# Reshaping an antibody interface against a human cubilin CUB domain

Target, a CUB domain of human cubilin: CGGIQIGDSGVITSPNYPNAYDSLTHCSSLLEAPQGHTITLTFSDFDIEPHTTCAWDSVTVRNGGSPESPIIGQYCGNSNPRTIQSGSNQLVVTFNSDHSLQGGGFYATWNTQ

Starting antibody Fv: VH: QVQLQESGPGLVKPSETLSLTCTVSGFSVSEYDHHWVRQAPGKGLEWLGVIYYDGDTLYNTPFTSRLTISVDTSKNQFSLKLSSVTAADTAVYYCARGKAMRQSHWGQGTLVTVSS VL: EIVLTQSPDFQSVTPKEKVTITCRASQSIIENLHWYQQKPDQSPKLLIKHVKFLESGIPSRFSGSGSGTDFTLTINSLEAEDAATYYCQQGLGDRLTFGQGTKLEIK

A model of the two together, with the target as the first chain:
């Protein structure tokens, strides 16, 4: 988790995956495909502390390369988010955890369209 | 304790519909994605399809015209219907709990024989 | 359609030996590859997810490696209870496929 990935594909995970993530963690991953391409993001493991509004722990996906980019979705709980398609050549994936219980985290792959 | 159990008729006549139910316990059926996988006698594993937690389905290409997977949240069950069966559909049928396109927990399997 | 080809189809093995099973994908699946064990007359069991991460309760003699198109399951110091059929499985995109299986028997 964290940093910038430029290319055709890659893997992003929560910190410590496959072990539980730490409390009070914040990391953002920027994914960048070639210009003119879009990104497919697929979660193949997801176990984030559940909350009705994801106010405690969450994964937030934004369409674009900045923290001000439009949100595609915000996710927590035990259900893997459905596959996400970007509207651009960039996605930002942000993980946050609070001081509460840890989950097993997430594992996601991305590739270009 | 996570458990899945297949149930349904062990014998189905050709051209009829094979119908199976998977009863789950230890979790709500609506929390996970759910798969059906079959194995013909002496053969490998064949994925049939998945129903996602949100109710969307995805079926393996050979089965798209014959297969229906559905969920009954009130009974904590999900089901398989395979229409127009032939002897080639004779197999052990497994239900499984998934994480997207991976199975994490499997039922014991139930043999279904298609015979006149 | 992504085809997974395992090698070998069958192997007769002696306890304590190192065993290697390969899985080759017809196109890159990145790291979306999982390994299952099926003992005689039992349901499949997940051993390894995402190439290399052992499921809880799986002995450390099992390990996995690879990326892209070529993947390996290794059993260091085989034990008698490891006699089983092993399947690789991919889930990239909107279709799930299994390899044809590799059967291990104890000599």
């Amino acid at each position: 988790c964290g940093g910038i990935q430029i290319g055709d594909s890659g893997v992003i995970t929560s910190p410590n995956y496959p072990n539980a993530y730490d409390s009070l963690t914040h990391c953002s991953s920027l994914l960048e495909a070639p210009q003119g391409h879009t990104i497919t993001l697929t979660f193949s493991d997801f176990d984030i502390e559940p909350h009705t509004t994801c106010a405690w722990d969450s994964v937030t996906v934004r369409n674009g390369g900045s923290p001000e980019s439009p949100i595609i979705g915000q996710y927590c709980g035990n259900s893997n988010p459905r596959t996400i398609q970007s509207g651009s050549n960039q996605l930002v994936v942000t993980f946050n955890s609070d001081h509460s219980l840890q989950g097993g985290g997430f594992y996601a792959t991305w590739n270009t369209q | 304790q996570v458990q899945l159990q297949e149930s349904g008729p062990g014998l189905v006549k050709p051209s009829e519909t094979l119908s199976l139910t998977c009863t789950v316990s230890g979790f709500s059926v609506s929390e996970y994605d759910h798969h059906w996988v079959r194995q013909a006698p002496g053969k490998g594993l064949e994925w049939l399809g998945v129903i996602y937690y949100d109710g969307d389905t995805l079926y393996n290409t050979p089965f798209t015209s014959r297969l229906t997977i559905s969920v009954d949240t009130s009974k904590n069950q999900f089901s398989l219907k395979l229409s127009s069966v032939t002897a080639a559909d004779t197999a052990v049928y497994y239900c499984a709990r998934g994480k997207a396109m991976r199975q994490s927990h499997w039922g014991q399997g139930t043999l279904v024989t298609v015979s006149s | 359609e992504i085809v997974l080809t395992q090698s070998p189809d069958f192997q007769s093995v002696t306890p304590k030996e190192k065993v290697t099973i390969t899985c080759r994908a017809s196109q890159s699946i990145i790291e979306n590859l999982h390994w299952y064990q099926q003992k005689p007359d039992q349901s499949p069991k997940l051993l390894i997810k995402h190439v290399k991460f052992l499921e809880s309760g799986i002995p450390s003699r099992f390990s996995g490696s690879g990326s892209g198109t070529d993947f390996t399951l290794t059993i260091n110091s085989l034990e008698a209870e490891d006699a089983a059929t092993y399947y690789c499985q991919q889930g990239l995109g909107d279709r799930l496929t299994f390899g044809q299986g590799t059967k291990l028997e104890i000599k």

The site combines strand residues 9–11, 42–47, Y107 and 109–111 with loop residues Y17, P18, N78–N80, R82 and T83. It is largely polar, with acidic D45 and D47 and basic R82. Target residues have no prefix, while H: and L: mark the antibody's heavy and light chains, each numbered sequentially.

Initially, CDR-H2 engages R82, CDR-H3 reaches S44, D45 and N80, and the light chain covers Y17, P18, Y107 and T109. All structures and binding changes here are computed predictions, with nothing measured in the lab.

## Trial 1: H:A100G and H:Q103L

With H:A100G and H:Q103L in CDR-H3, predicted affinity rises slightly, and the pair becomes the current lead. Without its methyl group, H:G100 only grazes N80, while neighboring H:K99 trades packing against N80 for a backbone hydrogen bond to it. Glycine may let the loop settle differently. Neither residue at H:103 makes a lasting target contact, though an indirect contribution is possible.

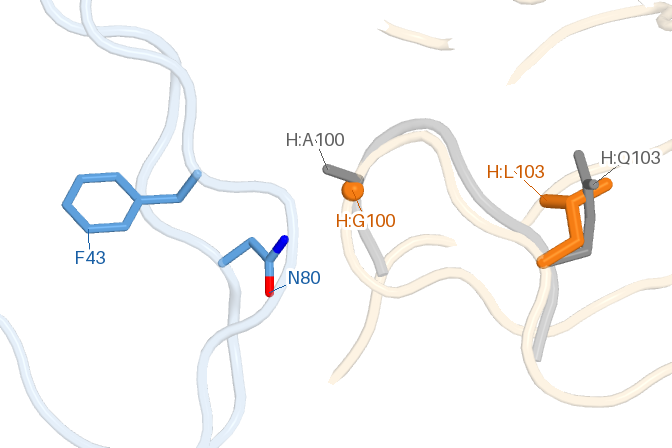
H:A100G and H:Q103L, with old side chains in gray, new ones in orange, and target F43 and N80 in blue. In every panel, a dashed line is a polar contact in that particular model; the text follows the consensus of the predictions, so the two can differ.

## Trial 2: H:M101A, H:R102K and L:G91N

Predicted binding is stronger with H:M101A, H:R102K and L:G91N, and all three are kept. Where methionine has no stable contact, H:A101 packs against S44 and hydrogen-bonds to it backbone to backbone. H:K102 preserves arginine's D45 salt bridge and bond to the S44 backbone, and L:N91 in CDR-L3 adds packing against S44.

In CDR-H1, H:D33 gains hydrogen bonds to S79 and the N80 backbone, while H:E31 loses its bond to S79. A smaller H:101 may let the loop approach the strand, but the substitutions cannot be separated.

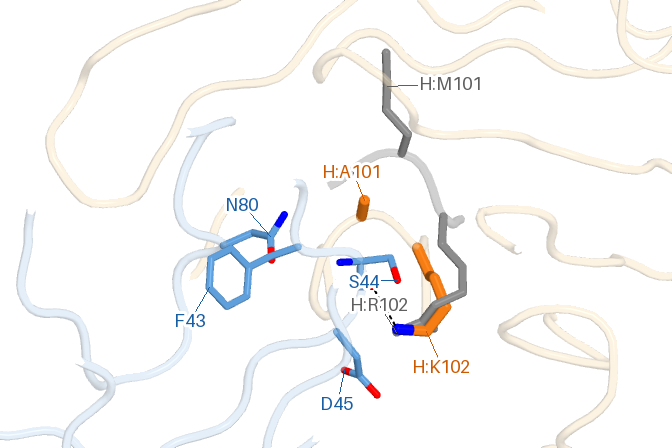
H:R102K and H:M101A beside target F43, S44, D45 and N80.

## Trial 3: H:G100L and L:N91D

Combining H:G100L with L:N91D makes predicted affinity fall sharply. Leucine packs against F43, S44 and D45, where glycine makes little contact, but H:D33 loses S79 and H:Y32 loses N78. L:D91 also gives up asparagine's packing against S44. The added bulk may displace CDR-H1, and the new charge may contribute too.

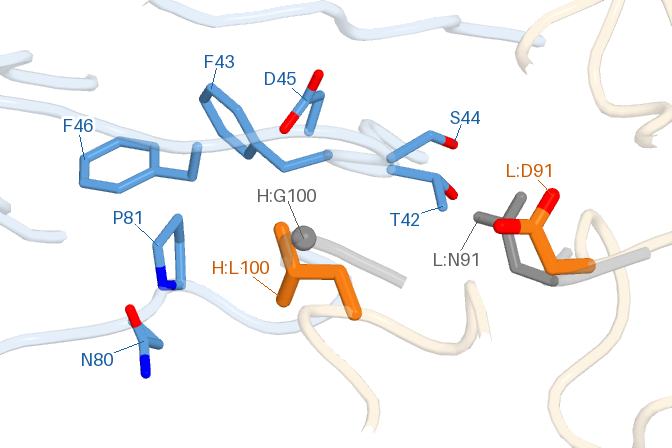
H:G100L and L:N91D with target T42–F46, N80 and P81.

## Trial 4: H:A101G and L:G93N

H:A101G plus L:G93N is predicted to be highly damaging. H:G101 loses both the packing and the backbone bond to S44, and H:D33 again lets go of S79. In CDR-L3, L:93 merely exchanges faint contacts with T42 and T83 for one with N111. Alanine's methyl group may help hold a backbone shape that flexible glycine does not.

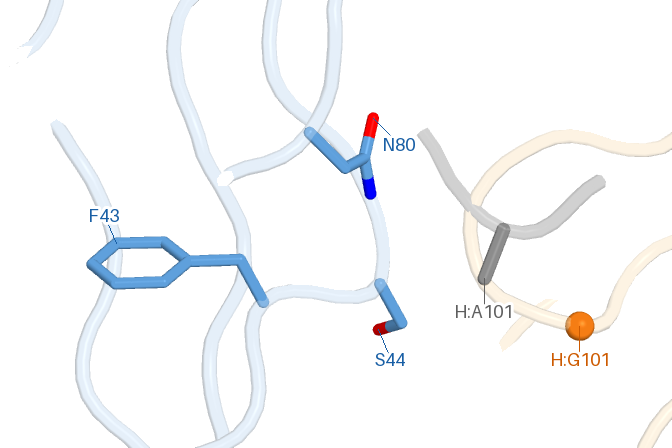
H:A101G near target F43, S44 and N80.

## Trial 5: H:Y52D and L:H34E

Predicted binding is much weaker after H:Y52D and L:H34E. In the current lead, H:Y52 of CDR-H2 rests against R82, and L:H34 of CDR-L1 brushes S44. The variant cannot be placed reliably on the target, so its contacts offer no explanation. Aspartate might seem a natural partner for R82, but H:D54 and H:D56 already fill that role.

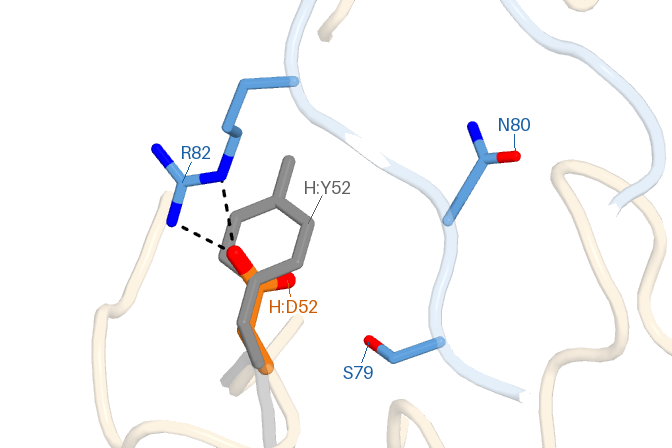
H:Y52D with target S79, N80 and R82.

## Trial 6: H:Y52W and L:F53I

H:Y52W with L:F53I has a slightly positive predicted effect, and both join the current lead. Tryptophan keeps the packing against R82 and adds a hydrogen bond to the N80 backbone, as its broad ring and indole NH allow. In CDR-L2, isoleucine covers Y17 and P18 as phenylalanine does. The new bond may help offset two losses: the salt bridge from framework L:K49 to D45, and L:N91's packing against S44.

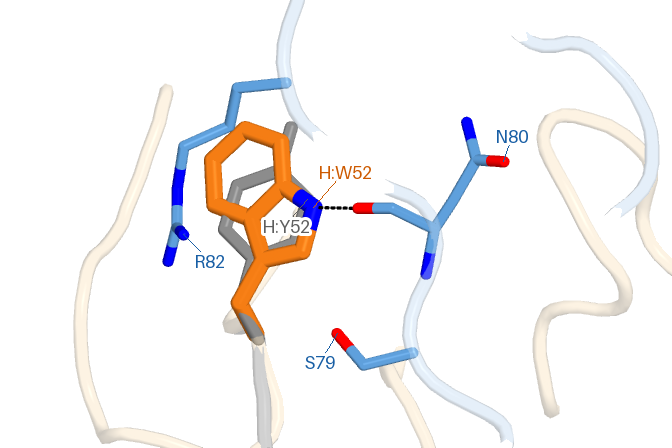
H:Y52W with target S79, N80 and R82.

## Trial 7: H:Y53G and H:K99R

Predicted affinity is essentially unchanged by H:Y53G and H:K99R, so neither is kept. Lysine pairs with D45 alone, whereas arginine's wider charged group bridges D45 and D47. H:G53 replaces tyrosine's packing against S79 with a backbone hydrogen bond. Meanwhile, L:E31 loses its bond to Y107 and L:N32 its packing against T109, so gains and losses may cancel.

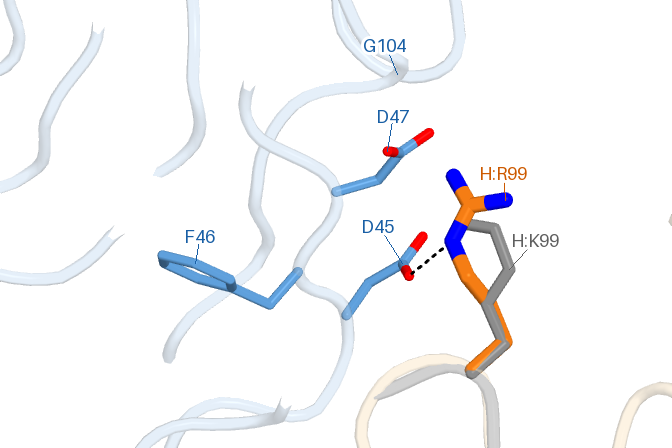
H:K99R beside target D45, F46, D47 and G104.

## Trial 8: L:H50R and L:I53L

The CDR-L2 pair L:H50R and L:I53L has a strongly negative predicted effect. Arginine retains histidine's contacts with Y17 and Y107 and adds a D45 salt bridge. However, H:K99 shifts from D45 to D47, and H:A101 loses its backbone bond to S44. Leucine also surrenders isoleucine's packing against Y17 and P18. Competition for D45 and a poorer hydrophobic fit are both plausible causes.

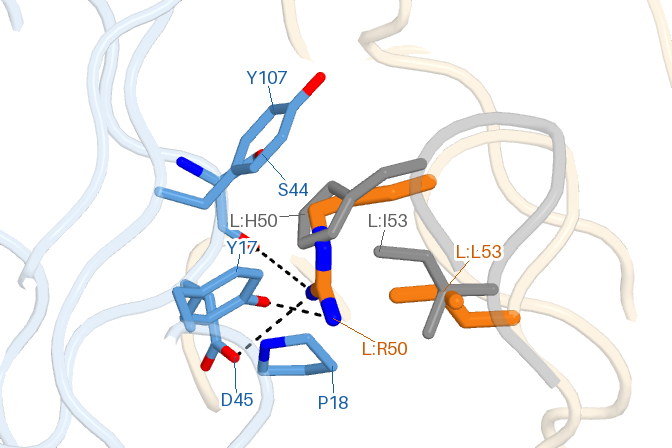
L:H50R and L:I53L with target Y17, P18, S44, D45 and Y107.

## Trial 9: H:Y32T and L:N91L

With H:Y32T and L:N91L, predicted affinity falls steeply. The shorter threonine hardly reaches N78, against which tyrosine packs. Next door, H:D33 loses its side-chain bonds to S79 and N80, gaining a backbone bond to S79 instead. L:91 makes only marginal contact either way. The tyrosine may help position CDR-H1, although an effect of the leucine cannot be excluded.

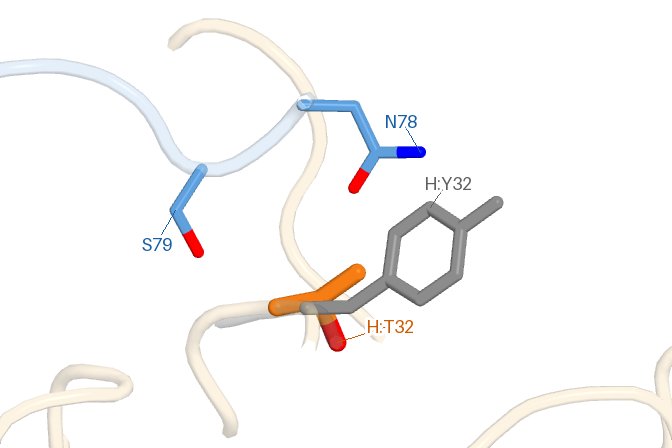
H:Y32T near target N78 and S79.

## Trial 10: L:H50Y and L:G93Y

L:H50Y together with L:G93Y gives far weaker predicted binding. In the current lead, L:H50 hydrogen-bonds to Y17 and S44 and lies against Y107, while L:G93 skims T42 and T83. No dependable binding arrangement emerges for the variant. Either tyrosine could be too large for its position, but there are no contacts to confirm that.

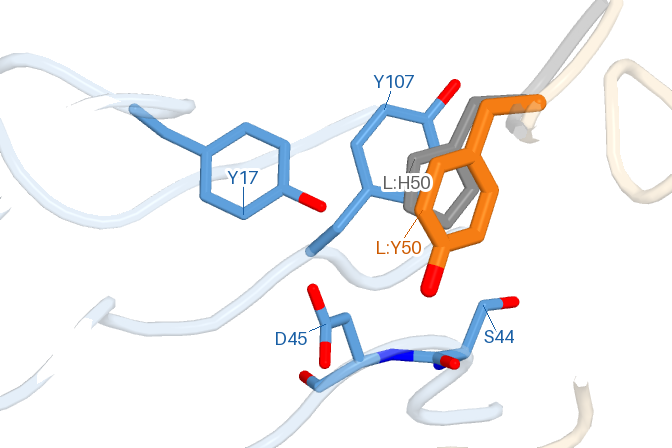
L:H50Y with target Y17, S44, D45 and Y107.

## Trial 11: H:K99R and L:D94N

H:K99R with L:D94N is predicted to be tolerated, with no clear gain, and the current lead stands. Arginine again bridges D45 and D47. In CDR-L3, asparagine preserves aspartate's hydrogen bonds to T83 and its packing against R82, though not against T83. This suggests that hydrogen bonding matters more than charge at L:94.

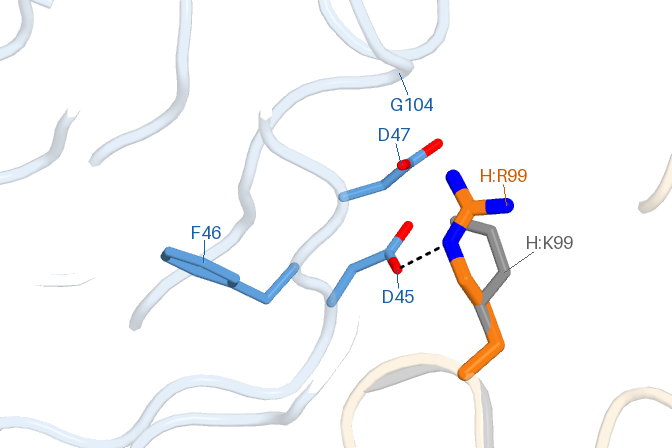
H:K99R near target D45, F46, D47 and G104.

## Trial 12: H:Y32S and H:G100H

Predicted affinity falls a long way with H:Y32S and H:G100H. Histidine turns glycine's glancing contacts into packing and adds hydrogen bonds to N80 and the F46 backbone. Serine, however, loses N78, and H:D33 leaves S79 and rearranges around N80. Either substitution could disturb CDR-H1, and the new contacts apparently do not compensate.

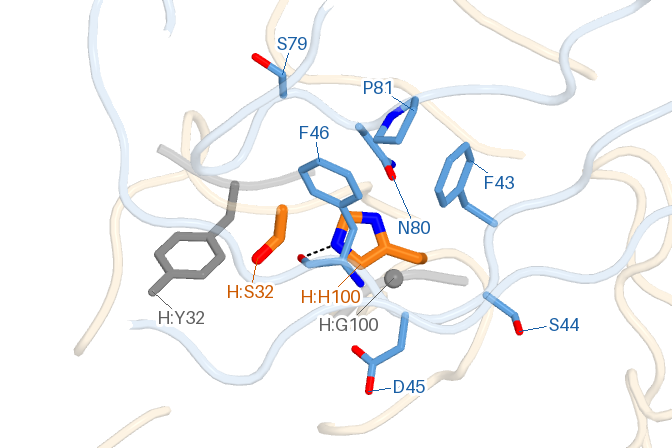
H:G100H and H:Y32S with target F43–F46 and S79–P81.

## Trial 13: L:I30Q and L:D94Y

The predicted effect of L:I30Q and L:D94Y is strongly negative. In CDR-L1, isoleucine's packing against T109 and N111 gives way to glutamine contacts with Y107. L:Y94 loses the T83 hydrogen bonds and lies against N80. The whole antibody shifts, and H:A101 loses its backbone bond to S44, so one or both original residues may help set the binding orientation.

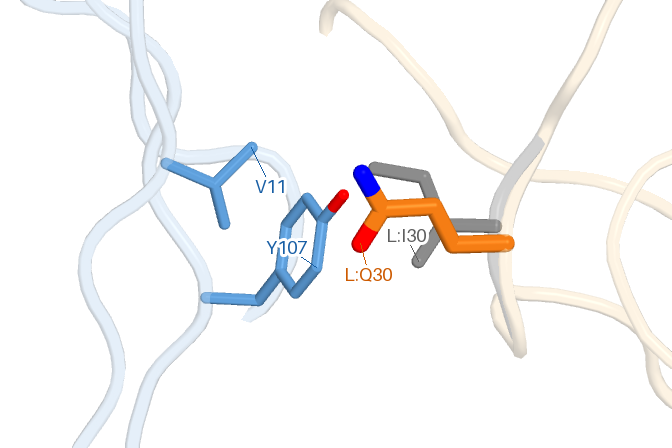
L:I30Q with target V11 and Y107, the old binder overlaid on the new pose.

## Trial 14: H:W52E and H:K102N

Predicted binding is weaker with H:W52E and H:K102N. Glutamate forms a salt bridge with R82 but sacrifices tryptophan's packing and its N80 bond. Short, neutral H:N102 loses both the D45 salt bridge and the bond to the S44 backbone. L:K49 regains D45 and H:L58 meets R82, apparently without making up the difference.

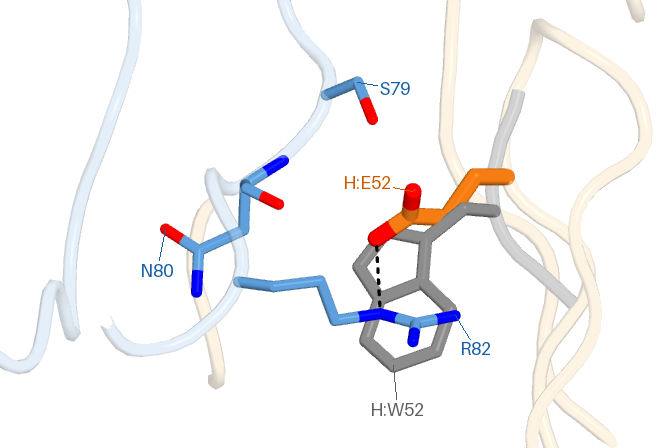
H:W52E beside target S79, N80 and R82.

## Trial 15: H:Y32L and H:K99R

Pairing H:Y32L with H:K99R is predicted to be very damaging. Leucine still packs against N78, yet H:D33 loses its bonds to S79 and N80. Arginine now bonds to the F46 and N78 backbones instead of forming salt bridges. Its tolerance in trials 7 and 11 casts suspicion on H:Y32L, although the combination itself could be responsible.

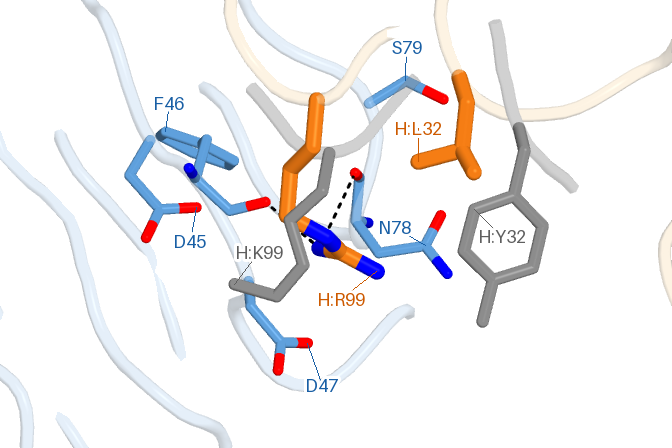
H:K99R and H:Y32L with target D45–D47, N78 and S79.

## Trial 16: H:G100A, H:K102R and L:N91G

Restoring three starting residues through H:G100A, H:K102R and L:N91G makes predicted binding much weaker. Arginine keeps lysine's interactions with S44 and D45, and L:91 remains marginal. Alanine adds packing along F43–D45 and against N80, but H:D33 again loses S79. The same loss accompanies leucine and histidine at H:100, hinting that even a methyl group is too much here, though no trial isolates it.

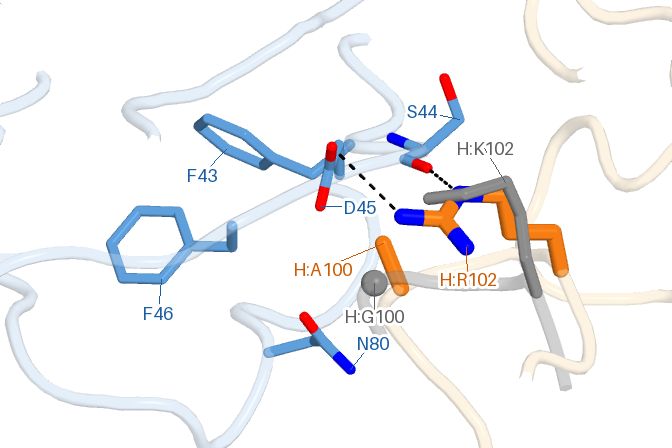
H:G100A and H:K102R with target F43–F46 and N80.

## What this target wants from a binder

The best design is the one from trial 6, with far stronger predicted binding than the start. It carries H:Y52W, H:A100G, H:M101A, H:R102K, H:Q103L, L:F53I and L:G91N.

Final Fv: VH: QVQLQESGPGLVKPSETLSLTCTVSGFSVSEYDHHWVRQAPGKGLEWLGVIWYDGDTLYNTPFTSRLTISVDTSKNQFSLKLSSVTAADTAVYYCARGKGAKLSHWGQGTLVTVSS VL: EIVLTQSPDFQSVTPKEKVTITCRASQSIIENLHWYQQKPDQSPKLLIKHVKILESGIPSRFSGSGSGTDFTLTINSLEAEDAATYYCQQNLGDRLTFGQGTKLEIK

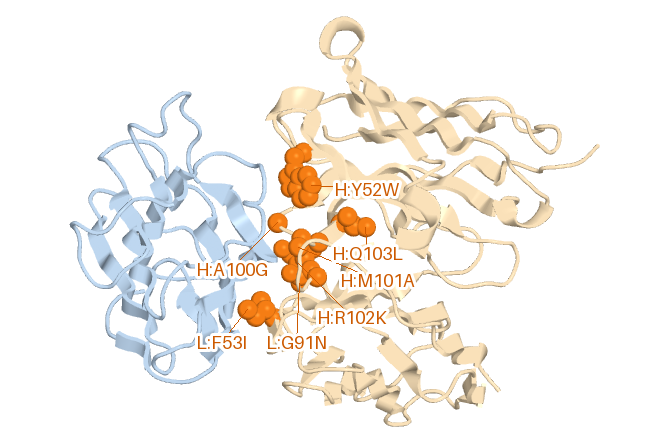
The final complex, with the target in pale blue, the binder in pale orange, and side chains that differ from the start as orange spheres.

Because substitutions always come in groups, preferences at single positions are inferences. Along the S44–D45 strand, the predictions favor a compact CDR-H3, with glycine at H:100 and alanine at H:101 for a backbone bond to S44. Positive side chains at H:99 and H:102 complement D45, and either lysine or arginine can serve at H:99.

At the N78–T83 loop, they favor tyrosine at H:32 beside an H:D33 that bonds to S79 and N80. R82 is best met by an aromatic H:52, preferably tryptophan, with acidic H:D54 and H:D56. Aspartate or asparagine at L:94 supplies the T83 hydrogen bonds. Elsewhere on the light chain, the preference is for histidine at L:50, isoleucine or phenylalanine at L:53 over Y17 and P18, and isoleucine at L:30 against T109.

The predictions argue against bulk at H:100 or L:50, smaller residues at H:32, and acids in place of the H:52 ring. Above all, they disfavor local contacts gained at the expense of the bonds from H:D33 to S79 and from H:A101 to S44.